Nanobody changes against a Pleurotus MIT domain-containing protein

Target, an MIT domain-containing protein from Pleurotus: MHGAEKGTLQQALSMAQEAVKLDTAKDSHGAVRAYIQSIKTLDTVIQRLTSSSQPDELQRVTSIRDTYIERVKLLSQRYSIPNEFNPQSQS

Starting nanobody, numbered sequentially rather than by an antibody scheme: QVQLVESGGGLVQPGGSLRLSCAASRSLSIFLATGWYRQAPGKERESVASHYGGDITNYADSVKGRFTISRDNAKNTVYLQMNSLKPEDTAVYYCTTLERRSFSESWGQGTQVTVSS

Backbone model:
Amino acid sequence: MHGAEKGTLQQALSMAQEAVKLDTAKDSHGAVRAYIQSIKTLDTVIQRLTSSSQPDELQRVTSIRDTYIERVKLLSQRYSIPNEFNPQSQS
Amino acid sequence: QVQLVESGGGLVQPGGSLRLSCAASRSLSIFLATGWYRQAPGKERESVASHYGGDITNYADSVKGRFTISRDNAKNTVYLQMNSLKPEDTAVYYCTTLERRSFSESWGQGTQVTVSS
Repeated sequence: MHGAEKGTLQQALSMAQEAVKLDTAKDSHGAVRAYIQSIKTLDTVIQRLTSSSQPDELQRVTSIRDTYIERVKLLSQRYSIPNEFNPQSQS
Repeated sequence: QVQLVESGGGLVQPGGSLRLSCAASRSLSIFLATGWYRQAPGKERESVASHYGGDITNYADSVKGRFTISRDNAKNTVYLQMNSLKPEDTAVYYCTTLERRSFSESWGQGTQVTVSS
């Protein structure tokens, strides 16, 4: 089910839905992990959209990914969660 | 601070429709998530409908196919269209938002929906 560009986007958005649920429930470690999974999956979608010259969809997906990256940085800094977006967290 | 003002509640017969509005004091673009919760007397608050980044929507099973969340970015307003209303939909409905830079949701004051024959 996950070889298609649309299927991969759907996976990334499902991971983001779980991340937002964890974020709202104050499970910041779980939220960060789920956001990062979504971000990595969105990176795959962005590479494919770039290759197929779909600028409107590329902009939309890039905006979504950047939103999640900023949220990861915020949560990671606030709760001292080390990851690729916060490699030198202070605890 | 974000202010959220709900409106559109009221008394309606079973099978009827209502449209709830939630006017935000800021652009909807600053929110990571917007949504609607409800609380019936003597019950815990429950999520009804949510809108996340990427145009993801999620609905409680009890309202799927009957309720639709939507938004008008030009008016900074989130809507809940409620069709085929049932007495068990009777509750106070709250608009909620999570700002991208906030660690807590913002909540409106609530609007009463009463479905009664």

All structures and binding outcomes here are computed predictions, not measurements.

1. How would you characterise the impact of G53->L and R100->Q on the bound state? Prediction: It is greatly stabilised, and this variant becomes the running best. In CDR2, G53 hardly reaches target Y68, whereas leucine lies against target T67 and R71 and forms a backbone hydrogen bond with Y68. In CDR3, Q100 keeps the backbone bond to target R71. Leucine plausibly fills empty space, but the pose shifts and neither change is isolated.

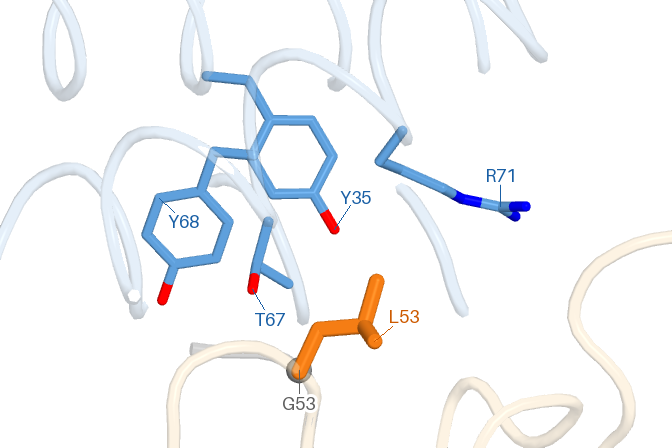
G53->L by target Y35, T67, Y68 and R71, with the old binder overlaid on the new pose (old side chain gray, new orange, target blue). These views use one predicted model apiece and draw its polar contacts as dashes; the text goes by what most predictions agree on, which may be fewer bonds.

2. Claim: the L32->D, L53->A variant is a better binder than the running best. Agree or disagree? Prediction: Disagree; it binds far worse. L32, in CDR1, touches target D23 and T24, and L53 touches target T67 and R71. The variant cannot be placed reliably, so its contacts are unknown. Losing nonpolar bulk is a possible cause.

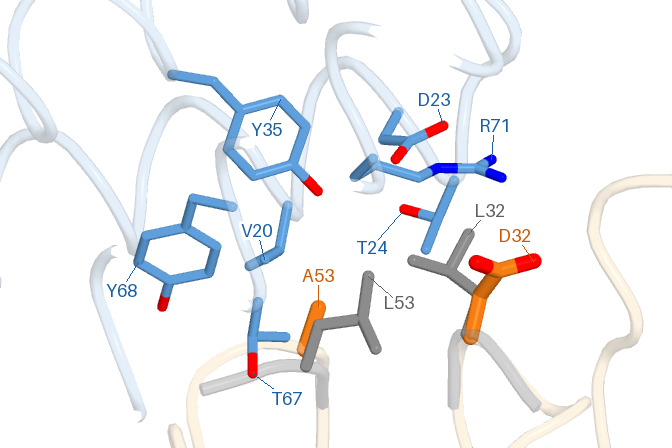
L32->D and L53->A, overlaid on the earlier pose near target D23, T24, T67 and R71.

3. Is there any binding benefit from F103->T and S104->D in CDR3? Prediction: No clear benefit or harm, and neither is kept. F103 rests against target K26. In a shifted pose, threonine makes a backbone hydrogen bond there and touches target R78. D104 adds a salt bridge to K26, perhaps worth little once water is displaced.

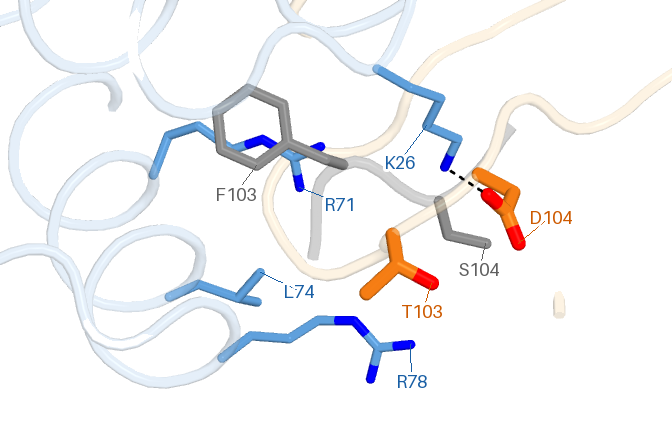
F103->T and S104->D near target K26 and R78.

4. How is the thermodynamic favourability of binding affected by L32->R and R101->N? Prediction: It goes down sharply. R32 forms a salt bridge with target D23 but brings its positive charge close to target R71, which may cancel the gain. In CDR3, N101 keeps the backbone bond to target R78 but loses arginine's contact with target L74.

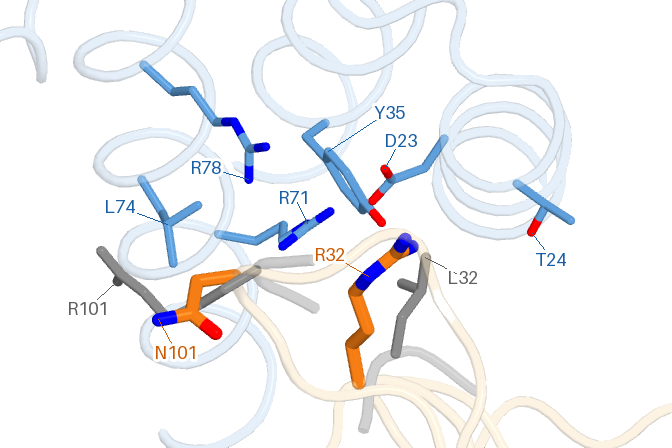
L32->R and R101->N among target D23, R71, L74 and R78.

5. What consequence do Y52->K and R101->F have for binding? Prediction: Binding becomes much weaker. In the running best, Y52 of CDR2 covers target V20 and T24, while R101 meets target L74 and R78. No dependable pose emerges for the variant, though a charged lysine seems a poor substitute for a ring against valine.

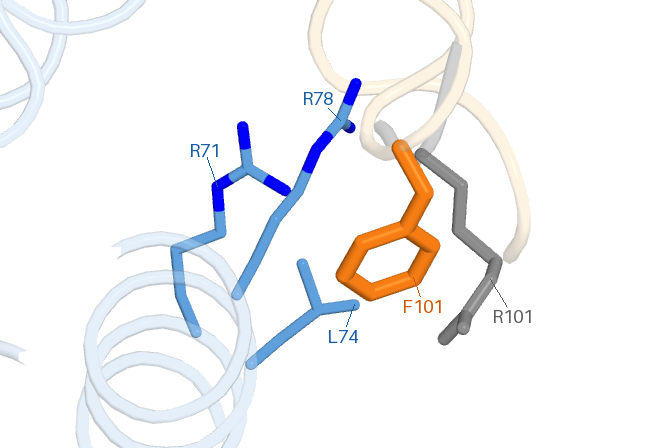
R101->F, overlaid on the earlier pose near target R71, L74 and R78.

6. Do Y52->R and F103->W make this a weaker binder? Prediction: Yes, much weaker. R52 finds no stable partner in place of target V20 and T24. The binder docks differently, with W103 away from target K26, lying against L13, A16, Q17 and V20 and hydrogen-bonding to Y68. These contacts apparently cannot replace the former arrangement.

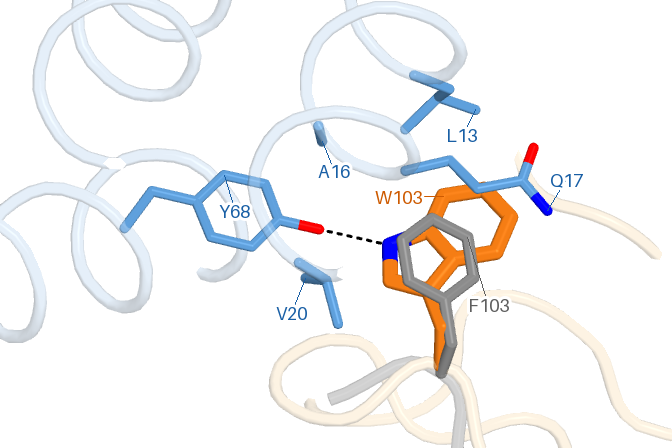
F103->W beside target L13, A16, Q17, V20 and Y68.

7. How would you characterise the impact of R101->M and F103->L on the bound state? Prediction: It is strongly destabilised. M101 retains the contacts with target L74 and R78, and L103 still meets target K26. Elsewhere, binder Y52 leaves target T24 and binder Q100 no longer lies against target R71. The contacts hardly explain so large a drop.

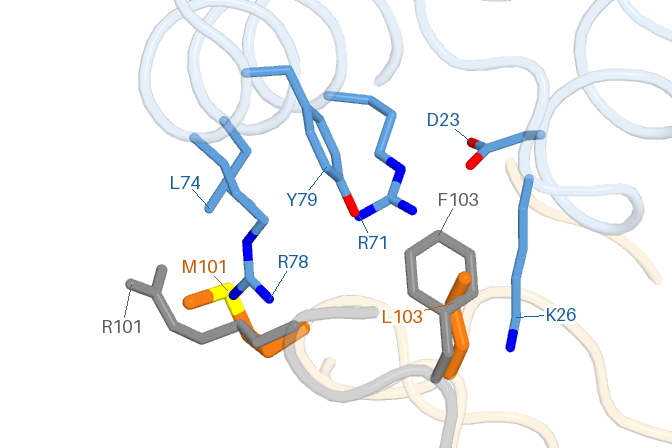
R101->M and F103->L near target K26, L74 and R78.

8. Claim: the Q100->K, F103->T variant is a better binder than the running best. Agree or disagree? Prediction: Agree, it binds better and becomes the running best. K100 keeps the backbone bond to target R71 and lays its long chain against target T67. T103 makes a backbone hydrogen bond to target K26. The pose shifts, bringing binder L32 onto target Y68 and R71, and binder Y52 onto target Q17. Round 3 also had T103 without a gain, which hints at lysine, but that round carried D104 too.

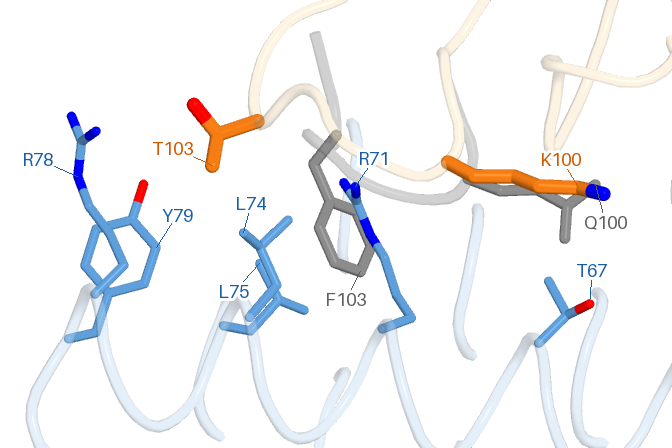
Q100->K and F103->T near target T67, R71, L74 and R78.

9. Is there any binding benefit from N58->M and R101->S? Prediction: None; the pair is a serious liability. In CDR2, methionine settles against target Q17 and K21, which N58 only grazes. Position 101 just brushes target R71 and L74 before and after. The contacts do not account for the loss.

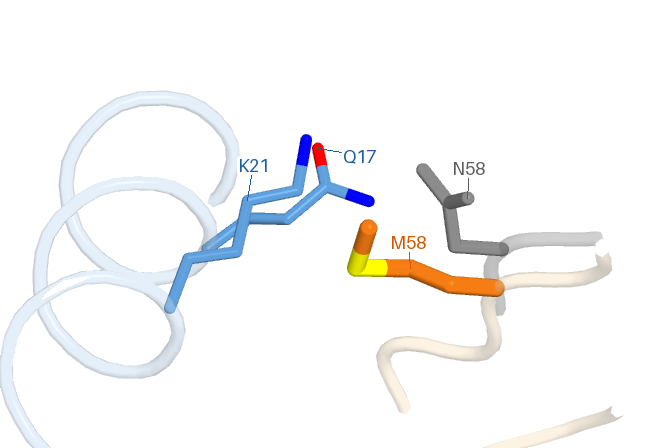
N58->M beside target Q17 and K21.

10. How is the thermodynamic favourability of binding affected by Y52->F and I56->L? Prediction: It goes down. These conservative CDR2 changes keep their partners: target Q17 and V20 for F52, and target L13 and Q17 for L56. The tyrosine hydroxyl or isoleucine's branching may matter, but the contacts show no cause.

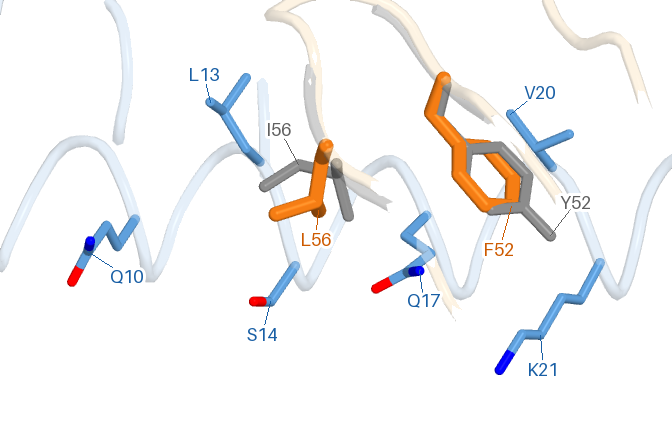
Y52->F and I56->L near target L13, Q17 and V20.

11. What consequence do Y52->H and L53->D have for binding? Prediction: Binding becomes far weaker. H52 still meets target Q17 but loses V20. D53 replaces leucine's packing against target T67 and Y68 with a hydrogen bond to T67 and a backbone bond to Y68. These probably do not repay the lost nonpolar contact and the cost of stripping water from aspartate.

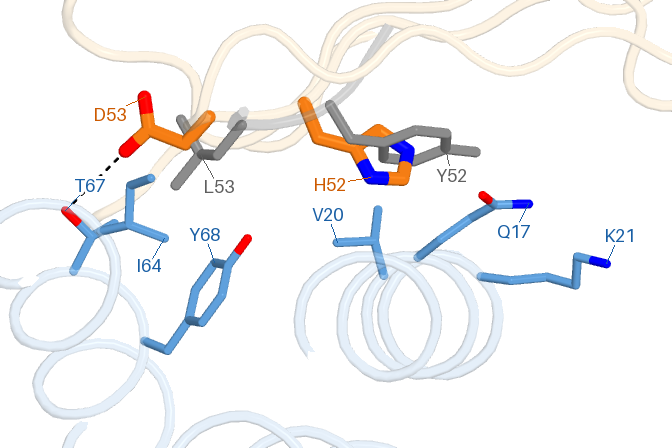
Y52->H and L53->D near target Q17, V20, T67 and Y68.

12. Do L32->F and Y52->G make this a weaker binder? Prediction: Yes, by a wide margin. L32 nestles among target V20, Y68 and R71; phenylalanine leaves V20 and extends to Y35 and T67. Glycine gives up tyrosine's contacts with target Q17 and V20, and binder K100 loses target T67 and its backbone bond to R71. Uncovering V20 is one likely cost.

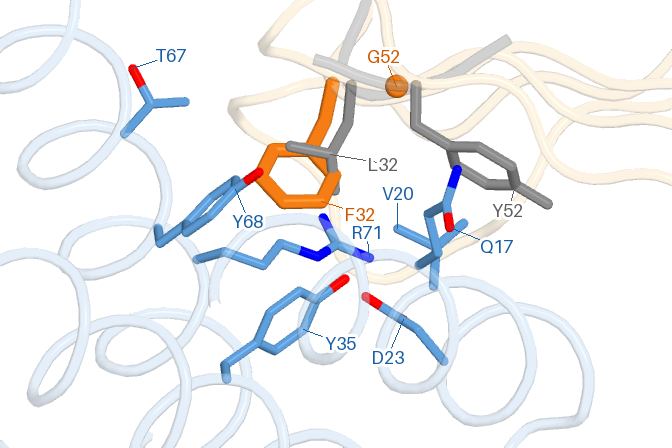
L32->F and Y52->G near target Q17, V20, Y35, Y68 and R71.

13. How would you characterise the impact of L32->Y and S102->N on the bound state? Prediction: It is heavily destabilised. In CDR3, N102 preserves serine's backbone bond to target R71. Y32 hydrogen-bonds to target Y35 but leaves V20 and Y68. Binder L53 also loses target Y68, and binder K100 loses target T67, suggesting that the ring disturbs its neighbours' fit.

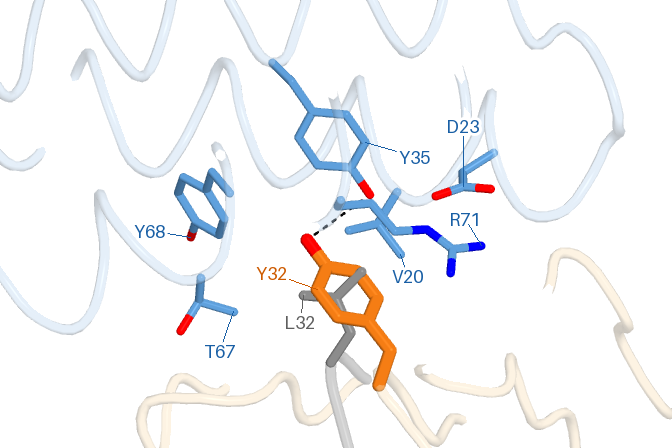
L32->Y among target V20, Y35, T67, Y68 and R71.

14. Claim: the Y52->N, L98->W variant is a better binder than the running best. Agree or disagree? Prediction: Disagree; it binds worse. The smaller N52 keeps target V20 but loses Q17. In CDR3, W98 trades leucine's contact with target R71 for T24, which binder E105 no longer touches. Tryptophan seems to displace a contact rather than add one.

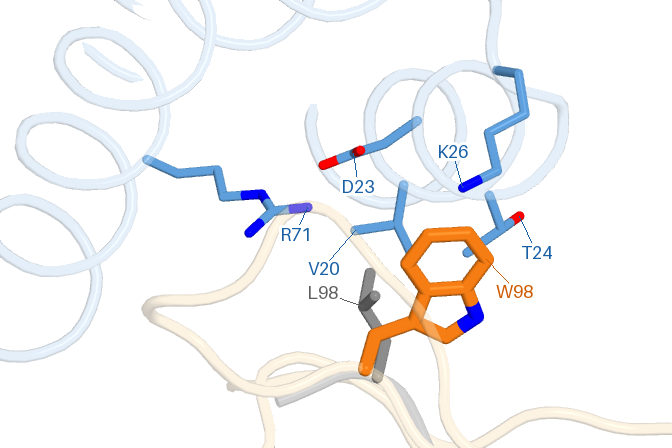
L98->W near target T24 and R71.

15. Is there any binding benefit from Y52->F and R101->F? Prediction: None; together they are a liability. F52 keeps target Q17 and V20, and F101 reaches target E70. However, binder L98, T103 and E105 lose their contacts with target R71, K26 and T24 respectively, so CDR3 may sit less well. F52 was also present in round 10, which casts suspicion on it without isolating it.

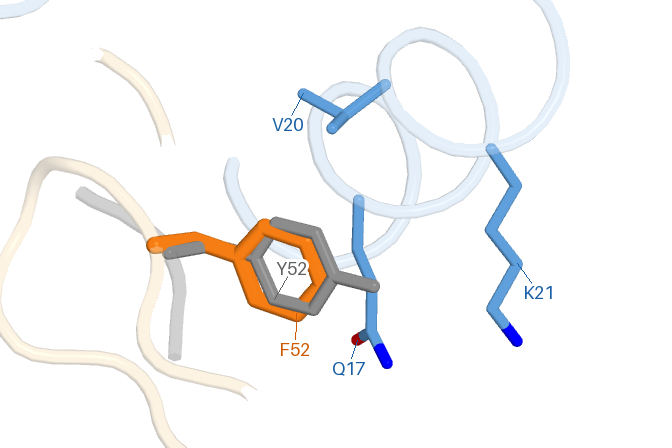
Y52->F beside target Q17, V20 and K21.

16. How is the thermodynamic favourability of binding affected by I56->T and S104->D? Prediction: It is essentially unaffected, and neither change is kept. Threonine, branched like isoleucine, stays against target L13 and hydrogen-bonds to target Q17. D104 gives up serine's hydrogen bond to target K26 and scarcely reaches it. Both changes may be tolerated, or they may offset each other.

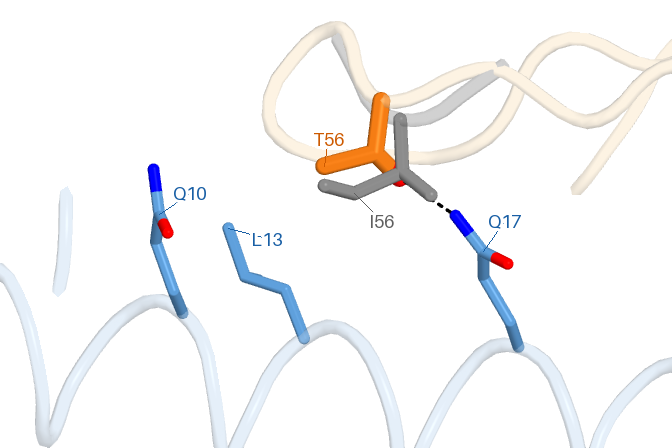
I56->T near target Q10, L13 and Q17.

17. What consequence do L53->I and N58->G have for binding? Prediction: Binding becomes weaker. I53 keeps leucine's partners, target T67 and Y68, and adds a backbone bond to Y68. G58 loses a faint contact with target K21, and binder L98 leaves target R71. Altered branching or a looser backbone could be responsible, but the contacts do not settle it.

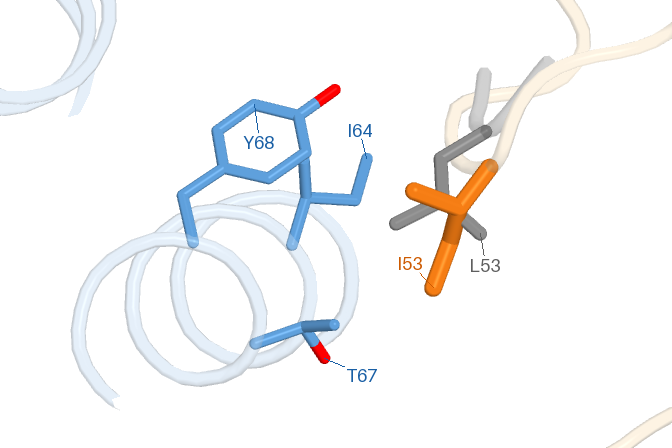
L53->I beside target I64, T67 and Y68.

18. Do L32->H and A33->I in CDR1 make this a weaker binder? Prediction: Yes, far weaker. H32 hydrogen-bonds to target Y35 and keeps Y68 and R71, but leaves V20, which I33 now covers. As in round 13, binder L53 loses target Y68 and binder K100 loses target T67. A ring at 32 again appears to unsettle its neighbours.

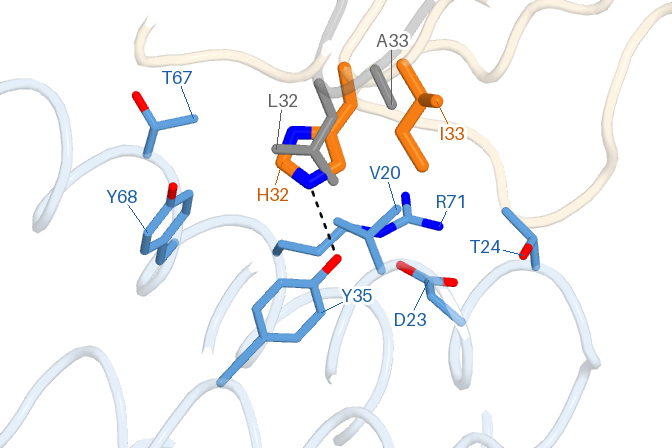
L32->H and A33->I near target V20, Y35, Y68 and R71.

19. How would you characterise the impact of K100->Y and T103->Y on the bound state? Prediction: It is about unaltered, and neither change is kept. The backbone bonds to target R71 and K26 persist. Y100 adds contact with target E70, and Y103 with target L74 and R78, while binder L98 leaves target R71. These positions seem to have room for rings without profiting from them.

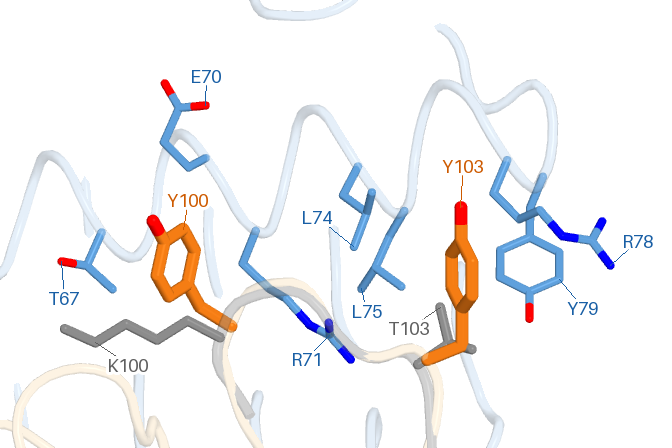
K100->Y and T103->Y near target T67, E70, R71, L74 and R78.

The best design overall comes from round 8 and is predicted to bind far better than the start, with a confidently modelled interface. It carries G53->L, R100->K and F103->T: QVQLVESGGGLVQPGGSLRLSCAASRSLSIFLATGWYRQAPGKERESVASHYLGDITNYADSVKGRFTISRDNAKNTVYLQMNSLKPEDTAVYYCTTLEKRSTSESWGQGTQVTVSS

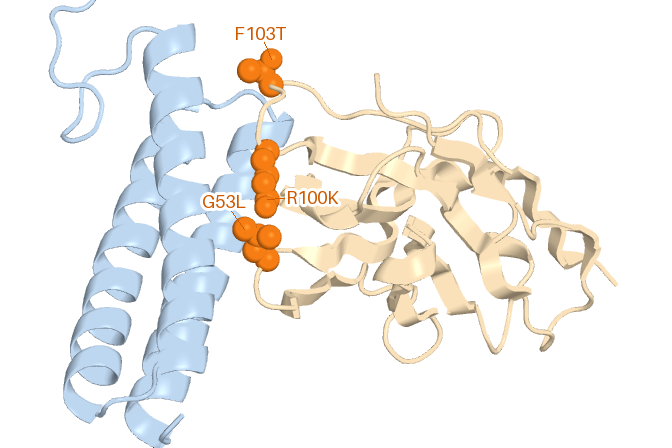
The final complex, with the target pale blue, the binder pale orange and side chains that differ from the start as orange spheres.

What does this target want from a binder? Changes always came in pairs, so single-position preferences are inferences. The predictions favour close, mostly nonpolar cover of its helices: binder L32 among target V20, Y68 and R71, binder Y52 over target Q17 and V20, and binder L53 against target T67 and Y68. A branched isoleucine or threonine at binder position 56 suits target L13 and Q17.

CDR3 holds target R71 through backbone bonds at binder positions 99, 100 and 102, supported by packing from L98, and holds target K26 through binder positions 103 and 104. Lysine at 100 with threonine at 103 is favoured, though a pair of tyrosines does about as well. R101 and N58 are best retained despite their faint contacts, since every variant replacing either is predicted to bind worse.

The predictions disfavour rings or charges at binder position 32, any tested replacement of Y52, and alanine, aspartate or isoleucine in place of L53. They also discourage trading a snug nonpolar fit for an extra hydrogen bond or salt bridge.